The site to be bound on this bacterial HigA-family antidote protein poses a mixed chemical problem. Helices and adjoining loops expose greasy side chains and proline rings close to acidic groups and bare backbone, so a binder has to cover the former without stranding the latter. The binder here was a nanobody, and both chains are numbered sequentially as shown. All structures and all effects on binding came from computational prediction, and none was measured.

Target: MKMYNPPHPGEIIKGLWLDPMDITVTEAADAMGISRKTLSKIINGKGRVTPQIAVRLSITLGSSPESWLGHQAAWDLWQLEHNRPRINATPLAVSY

Starting nanobody: EVQLVESGGGLVQAGGSLRLSCVASGIIVELRIMAWYRQPPGNERDWVATIFDDLTQYADSVKGRFTVSRDNAKNTLYLQMNSLEPEDTATYYCWDYKLKIWGQGTLVTVSS

Predicted starting complex, target first:
């Protein structure tokens, strides 16, 4: 489903888990088995949720790897459509 | 401009149920990280529940009793509160995470 101006996955992590539960980036990163710097980049919208990160998030925080990847994809698509130069691609001709 | 308006509070006996509503304007609730907080008399605001898309999180004190949901057609956030206890007495606030905006609150009083 295409979202209008979706949050970056880092905002979701911070807004649903870290801030309300008073969990630090360091604590979450340790639980995920990744560096604090890696998680901090994601939290600040500078890093991506890769498939391995999505699996680690699903183990540590919950939800599913597919859900985490879906949020990353939604954010990526929004950026391409609304903050990036025109995409030079055309439909292939199709007869109906 | 963004406004959040809570309603549905009132007096209810322990063990009872109540549904709170938060009507939003200026934002589309479906697309937002939104939360319920509550402020018991004489205390600080405590987190209750957060919702984004199909994701929900609850404070331990309300898990299994409270359910956060939304109605996208009405641009409204809900908090269904079951098995209410006197400790649930508080002013309940709707909150938008990104804008850091609160509603005016709705008072829930749970009598024993």
């Amino acid at each position: 489903m295409k979202m209008y101006n979706p949050p970056h996955p880092g905002e979701i992590i911070k807004g649903l888990w870290l801030d309300p539960m008073d969990i630090t980036v360091t604590e979450a990163a340790d639980a995920m088995g990744i560096s604090r710097k890696t998680l901090s980049k994601i939290i600040n919208g500078k890093g991506r949720v890769t498939p391995q990160i999505a699996v680690r998030l699903s183990i540590t925080l919950g939800s599913s790897p597919e859900s985490w990847l879906g949020h990353q994809a939604a954010w990526d698509l929004w950026q391409l459509e609304h903050n990036r130069p025109r995409i030079n691609a055309t439909p292939l001709a199709v007869s109906y | 401009e963004v406004q959040l308006v809570e309603s549905g509070g009132g007096l209810v006996q322990a063990g009872g149920s109540l549904r709170l509503s938060c009507v939003a304007s200026g934002i589309i609730v479906e697309l937002r990280i939104m939360a319920w907080y509550r402020q018991p008399p004489g205390n600080e605001r405590d987190w209750v529940a957060t919702i984004f898309d199909d994701l929900t999180q609850y404070a331990d004190s309300v898990k299994g009793r409270f359910t956060v949901s939304r109605d996208n057609a009405k641009n409204t956030l809900y908090l269904q509160m079951n098995s209410l206890e006197p400790e649930d007495t508080a002013t309940y606030y709707c909150w938008d995470y990104k804008l850091k905006i609160w509603g005016q609150g709705t008072l829930v009083t749970v009598s024993s």

In the starting model, the nanobody's Leu31 (CDR1) lay against target Met3 and Tyr4, while its Ile33 (CDR1) and Phe52 (CDR2) shared the patch formed by target Pro7, Ile12 and Leu16. Framework Trp47 covered target Pro20 and Met21, and Tyr97 (CDR3) hydrogen-bonded to target Asp19. Each step was made on, and compared with, the best design so far, called the template.

The first step, F52L, lowered predicted affinity. The phenylalanine had spanned target Met3, Pro7, Ile12, Leu16 and His71, whereas leucine kept the middle of that patch and lost Met3 and His71. Hydrophobicity alone was apparently no substitute for the reach of a ring.

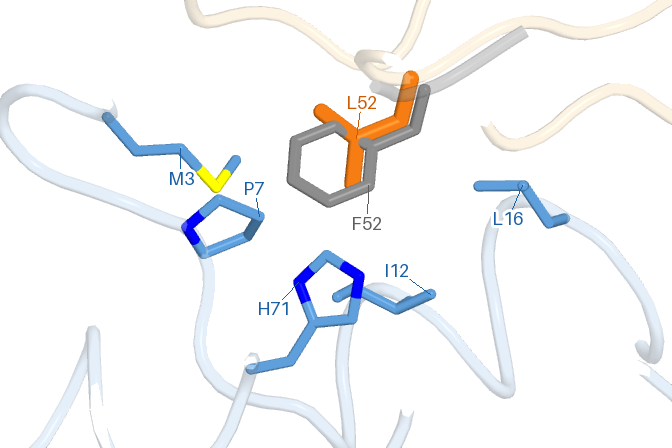
F52L among target Met3, Pro7, Ile12, Leu16 and His71, with the old side chain gray, the new one orange and target residues blue. Only one of the repeated predictions is pictured each time, with dashes for its possible hydrogen bonds; only those that persist from model to model count as bonds in the text.

I33V was predicted to be tolerated. Valine, a carbon shorter, still met target Pro7, Glu11 and Ile12 but let go of Leu16. New hydrogen bonds from binder Tyr37 to target Asp19 and binder Thr50 to the target Gly15 backbone may have offset this. With no net gain, the template kept isoleucine.

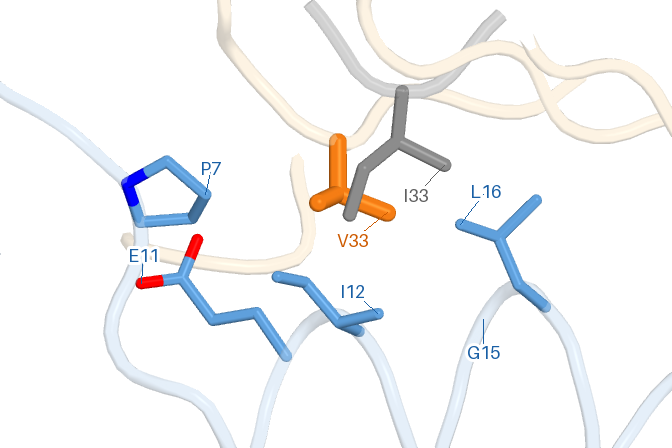
I33V beside target Pro7, Glu11, Ile12, Gly15 and Leu16.

L31R left predicted affinity about level and was not kept. Arginine only grazed target Tyr4 and Pro7, giving up leucine's packing on Met3 and Tyr4, which suggested that this packing had contributed little.

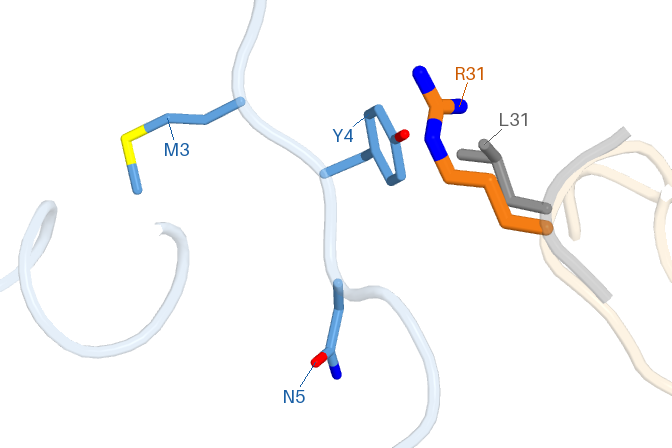
L31R near target Met3, Tyr4 and Asn5.

With F52Y+K98R, predicted affinity rose, and the pair entered the template. Tyrosine held target Pro7, Ile12 and His71, though not Met3 or Leu16. In CDR3, the lysine had hardly reached target Asn5 and Glu11, but arginine hydrogen-bonded to the Asn5 backbone and formed a salt bridge with Glu11. A guanidinium group is well suited to such bridging and was the likelier source of the gain, although neither change was tried alone.

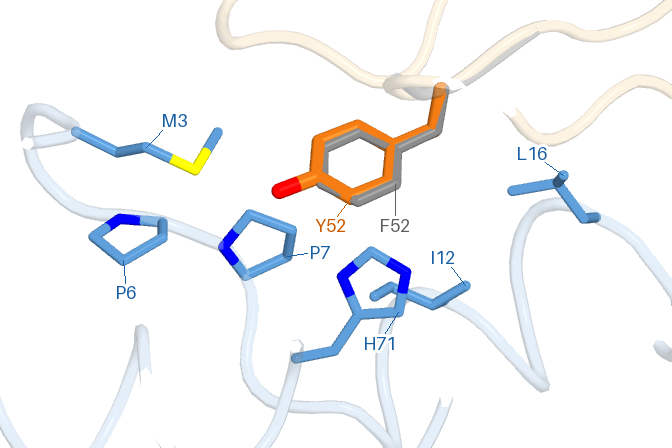
F52Y with target Met3, Pro6, Pro7, Ile12, Leu16 and His71.

Y52P+R98S was predicted to be severely damaging. The nanobody could no longer be placed reliably, so there were no new contacts to interpret. The pair removed both the ring on the hydrophobic patch and the charge facing target Glu11, and proline may also have strained CDR2.

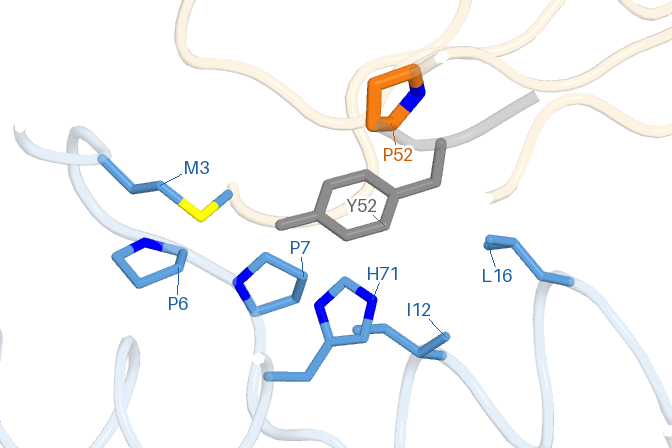
Y52P against target Met3, Pro6, Pro7, Ile12, Leu16 and His71.

T50V+Y52S ranked far lower. Valine rested on target Leu16 as threonine had, but serine touched only Ile12 and Leu16, abandoning Pro7 and His71. Binder Leu55 and Gln57 also came off target Leu16, and new hydrogen bonds from binder Asp54 to target Ser67 and His71 did not compensate. The missing ring seemed the main cause.

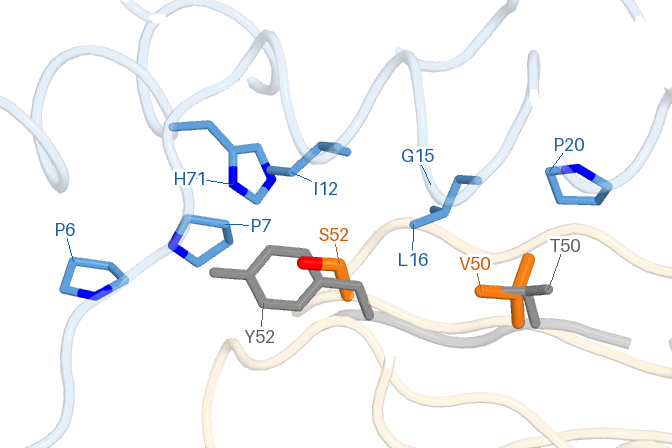
T50V+Y52S with target Pro6, Pro7, Ile12, Gly15, Leu16, Pro20 and His71.

Predicted affinity fell steeply with I33V+Y52T. The nanobody shifted on the target, leaving valine on Pro7 and Glu11, threonine on Leu16, and neither on Ile12. Since I33V had been tolerated earlier, suspicion fell on the threonine, or on shrinking both neighbors together.

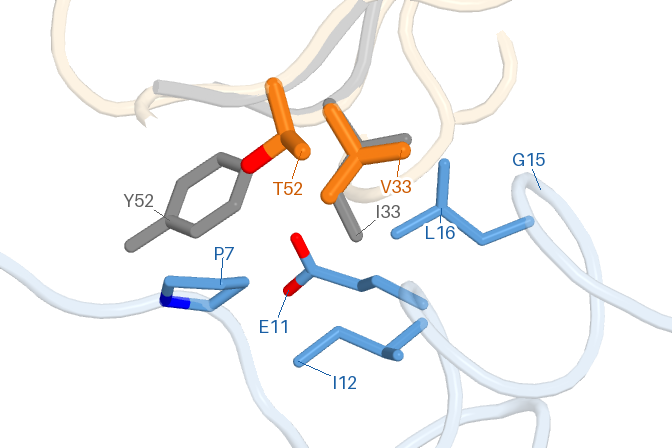
I33V+Y52T, the old binder laid onto the new pose, with target Pro7, Glu11, Ile12, Gly15 and Leu16.

Y97E was predicted to be harmful. In this template the tyrosine lay along target Glu11, Lys14, Gly15 and Asp19, hydrogen-bonding to Lys14 and Asp19. Glutamate forfeited those contacts and put a negative charge near Glu11, probably adding repulsion to the loss of packing.

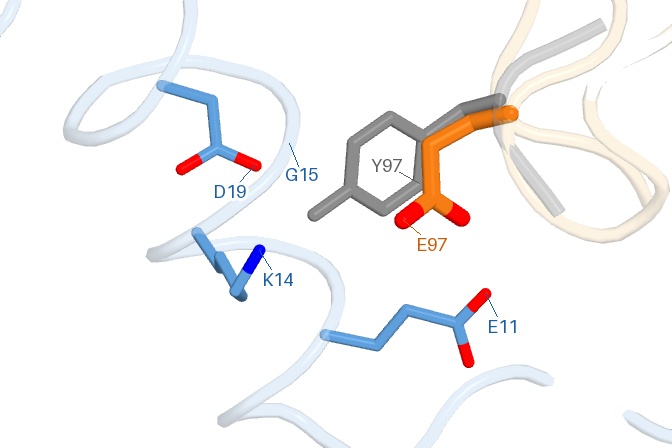
Y97E facing target Glu11, Lys14, Gly15 and Asp19.

L31Y was predicted to be harmless but no improvement, so leucine stayed. The ring covered target Met3 as well as Tyr4, where the template's leucine met only Tyr4, but that extra coverage brought no evident benefit.

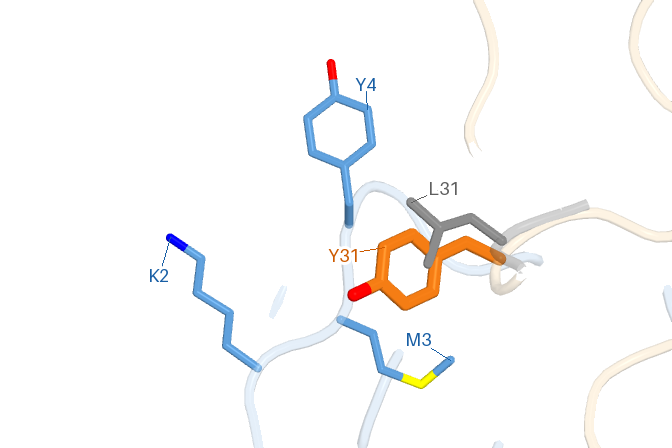
L31Y alongside target Lys2, Met3 and Tyr4.

L31F+D54E ranked higher and became the new template. Phenylalanine extended the packing from target Tyr4 to Met3 and Lys2. In CDR2, the aspartate had scarcely reached target Ser67, and glutamate, one methylene longer, hydrogen-bonded to it. Either change, or both, could have produced the gain.

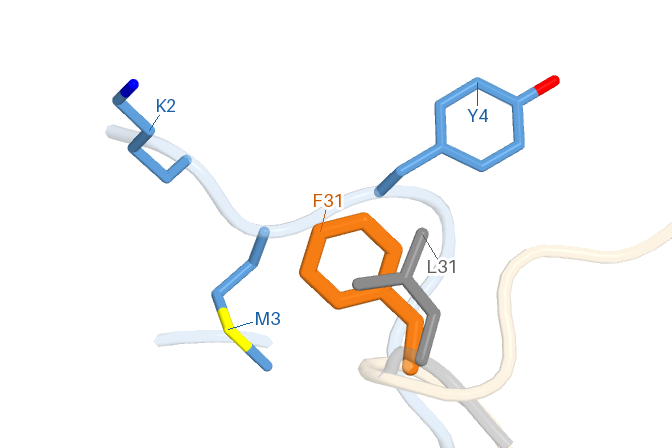
L31F alongside target Lys2, Met3 and Tyr4.

Y52F+R98H made little difference to predicted affinity and was not carried forward. Phenylalanine regained target Met3 and Leu16, while histidine packed against and hydrogen-bonded to target Glu11, replacing arginine's salt bridge and its bond to the Asn5 backbone. Opposing effects may have canceled, but the tyrosine hydroxyl looked dispensable.

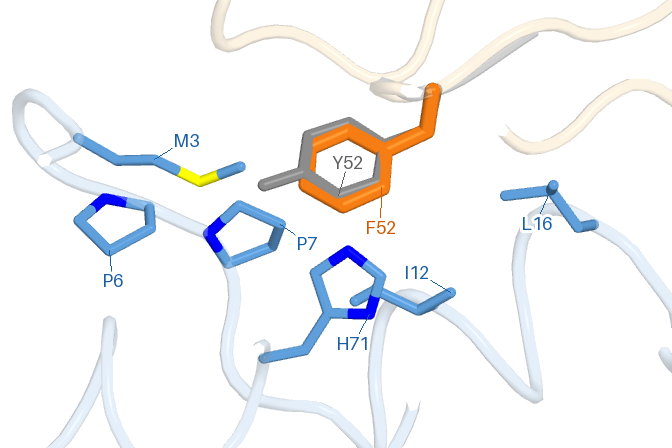
Y52F among target Met3, Pro6, Pro7, Ile12, Leu16 and His71.

F31W was predicted to be advantageous, and the template took it up. The indole kept target Lys2, Met3 and Tyr4, reached Pro6, and hydrogen-bonded to the Lys2 backbone. Binder Ile28 also settled on target Tyr4, and binder Glu54 gained a bond to target Ser63. A broad ring with its own hydrogen-bond donor plausibly suited this stretch of exposed main chain.

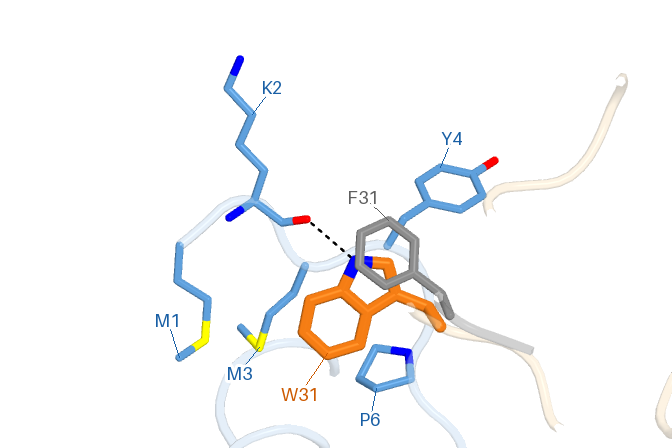
F31W with target Met1, Lys2, Met3, Tyr4 and Pro6.

On Y52L, predicted affinity fell sharply. Leucine kept target Pro7 and Ile12 but traded His71 for Leu16. The effect spread to CDR1, where Trp31 lost target Pro6 and its bond to Lys2, and Ile33 lost target Pro7. The ring at binder position 52 therefore seemed to help seat its neighbors too.

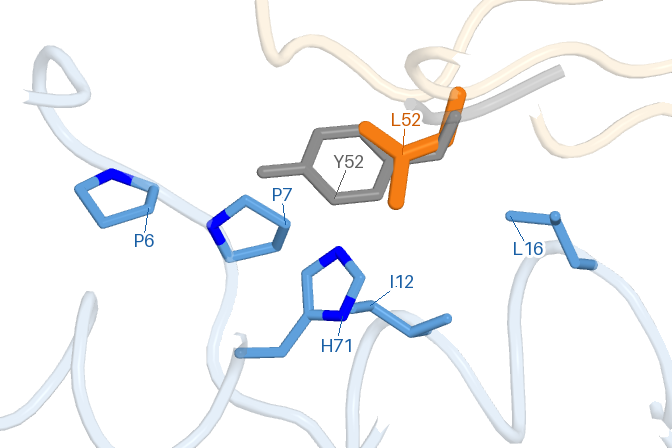
Y52L with target Pro6, Pro7, Ile12, Leu16 and His71.

L55I+Y97L ranked lower. Isoleucine in CDR2 added target Leu16 to the existing Trp17 contact, but leucine in CDR3 merely brushed target Gly15, without tyrosine's packing on Glu11 or its bond to Asp19. That loss was the more obvious explanation, though the changes were not separated.

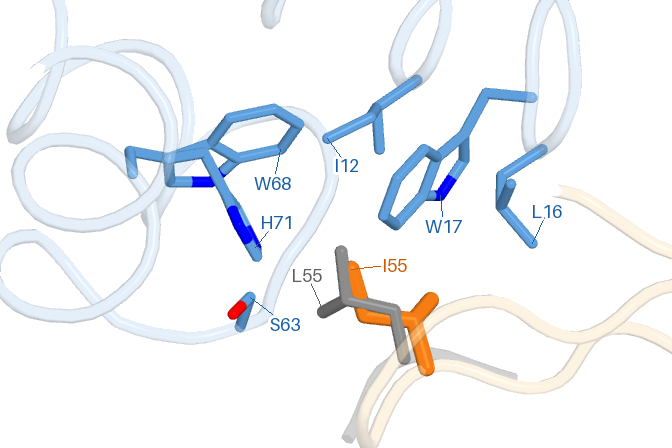
L55I near target Ile12, Leu16, Trp17, Ser63, Trp68 and His71.

L55Y was predicted to be tolerated, without displacing the template. Where leucine had touched only target Trp17, tyrosine also met Ile12, Leu16, Ser63, Ser67, Trp68 and His71, and hydrogen-bonded to Ser67. Binder Ile33 lost target Pro7, and binder Glu54 exchanged target Ser63 for His71, but the contacts did not really explain why so much new packing yielded nothing.

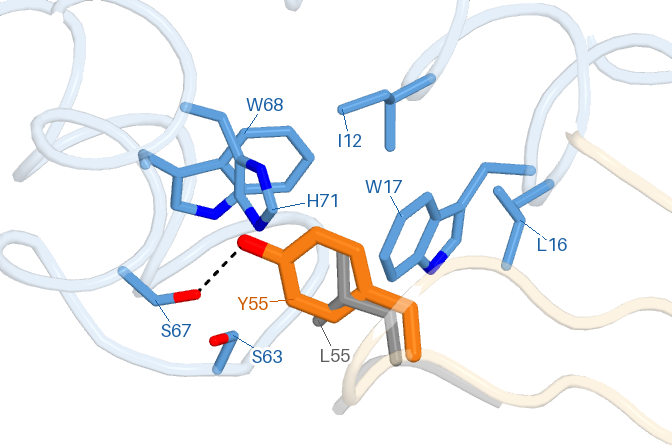
L55Y amid target Ile12, Leu16, Trp17, Ser63, Ser67, Trp68 and His71.

Y97G+R98I was predicted to be very harmful. Glycine made no lasting contact, and isoleucine only skimmed target Pro7 and Glu11. CDR3 thus lost its polar links to target Asn5, Glu11 and Asp19 all at once, and binder Trp31 came away from target Lys2. Nothing remained in these side chains to complement the acidic face of the helix.

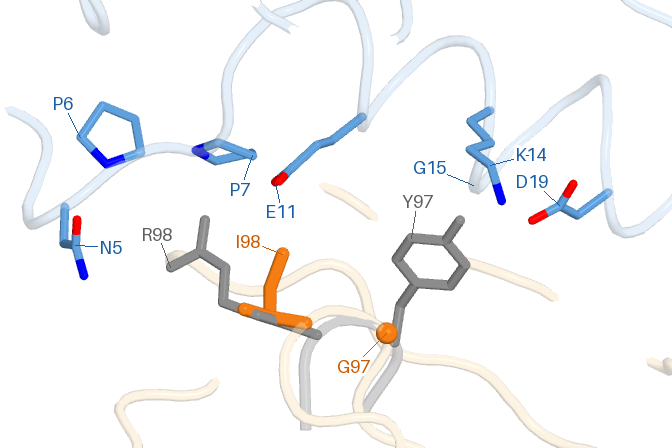
Y97G+R98I opposite target Asn5, Pro6, Pro7, Glu11, Lys14, Gly15 and Asp19.

Y52L+L55F lowered predicted affinity. Leucine again lost target His71, and binder Trp31 lost its hold on target Lys2. Phenylalanine, however, spread from target Trp17 onto Ile12, Leu16, Ser63, Trp68 and His71. The fall was smaller than with Y52L alone, suggesting that a ring at position 55 could partly stand in for the missing one.

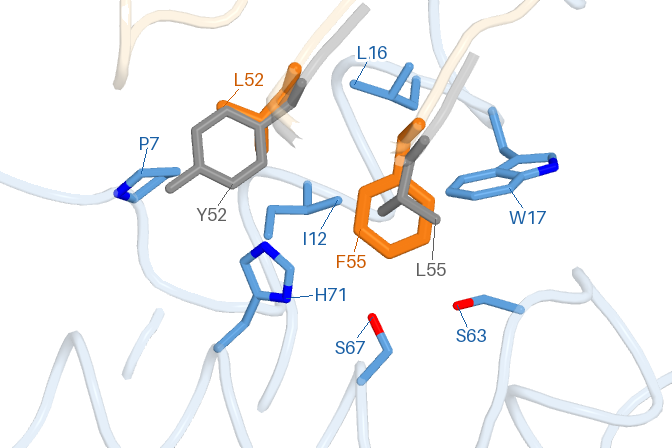
Y52L+L55F with target Pro7, Ile12, Leu16, Trp17, Ser63, Ser67 and His71.

I33S ranked far lower, and no trustworthy binding pose emerged. Isoleucine had sat against target Pro7, Glu11, Ile12 and Leu16. Given that valine had been accepted, a small polar side chain probably left too much of this central, largely nonpolar surface uncovered.

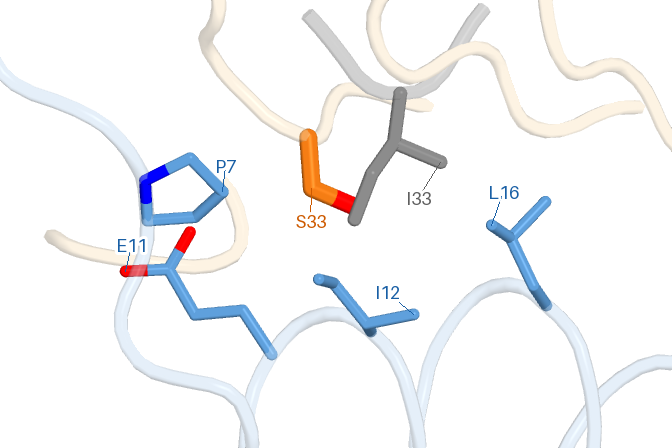
I33S by target Pro7, Glu11, Ile12 and Leu16.

D53A+Y97K left predicted affinity essentially unchanged and was not adopted. Alanine gave up most of aspartate's contact with target His71. Lysine kept only target Gly15, losing the Glu11 packing and the Asp19 bond. Its positive charge near those acids might explain why it fared better than glutamate or leucine, but no salt bridge appeared, and the alanine may have contributed.

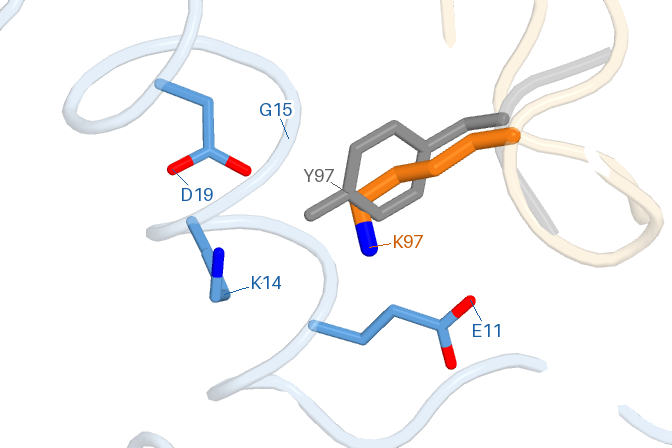
Y97K facing target Glu11, Lys14, Gly15 and Asp19.

The best design overall was the template established by F31W, which differed from the start by L31W+F52Y+D54E+K98R. It ranked far higher than the starting nanobody, and its interface was predicted with confidence.

Final nanobody: EVQLVESGGGLVQAGGSLRLSCVASGIIVEWRIMAWYRQPPGNERDWVATIYDELTQYADSVKGRFTVSRDNAKNTLYLQMNSLEPEDTATYYCWDYRLKIWGQGTLVTVSS

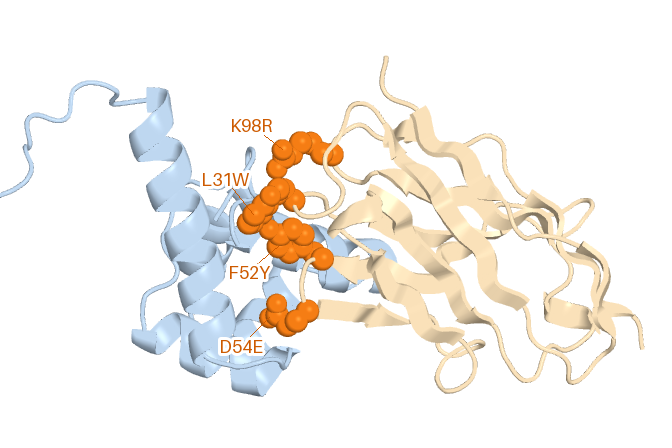
The whole final complex, with the target pale blue, the binder pale orange and side chains that differ from the start as orange spheres.

For this target, the predictions favored a hydrophobic center on Pro7, Ile12 and Leu16, supplied by isoleucine or valine at binder position 33 and by tyrosine or phenylalanine at 52, whose ring also reached target His71. At 31 they favored tryptophan, packing along the target's N-terminal loop and bonding to its backbone. In CDR3 they favored arginine at 98 for target Glu11 and Asn5, and tyrosine at 97 for target Asp19, although histidine and lysine, respectively, were tolerated in paired changes. Glutamate at 54, reaching target Ser63 and Ser67, belonged to the best design but was never tested alone, and a ring at 55 added contact without predicted gain by itself. The things to avoid were a nonaromatic residue at 52, a small polar one at 33, a negative charge at 97, and stripping the polar side chains from both 97 and 98.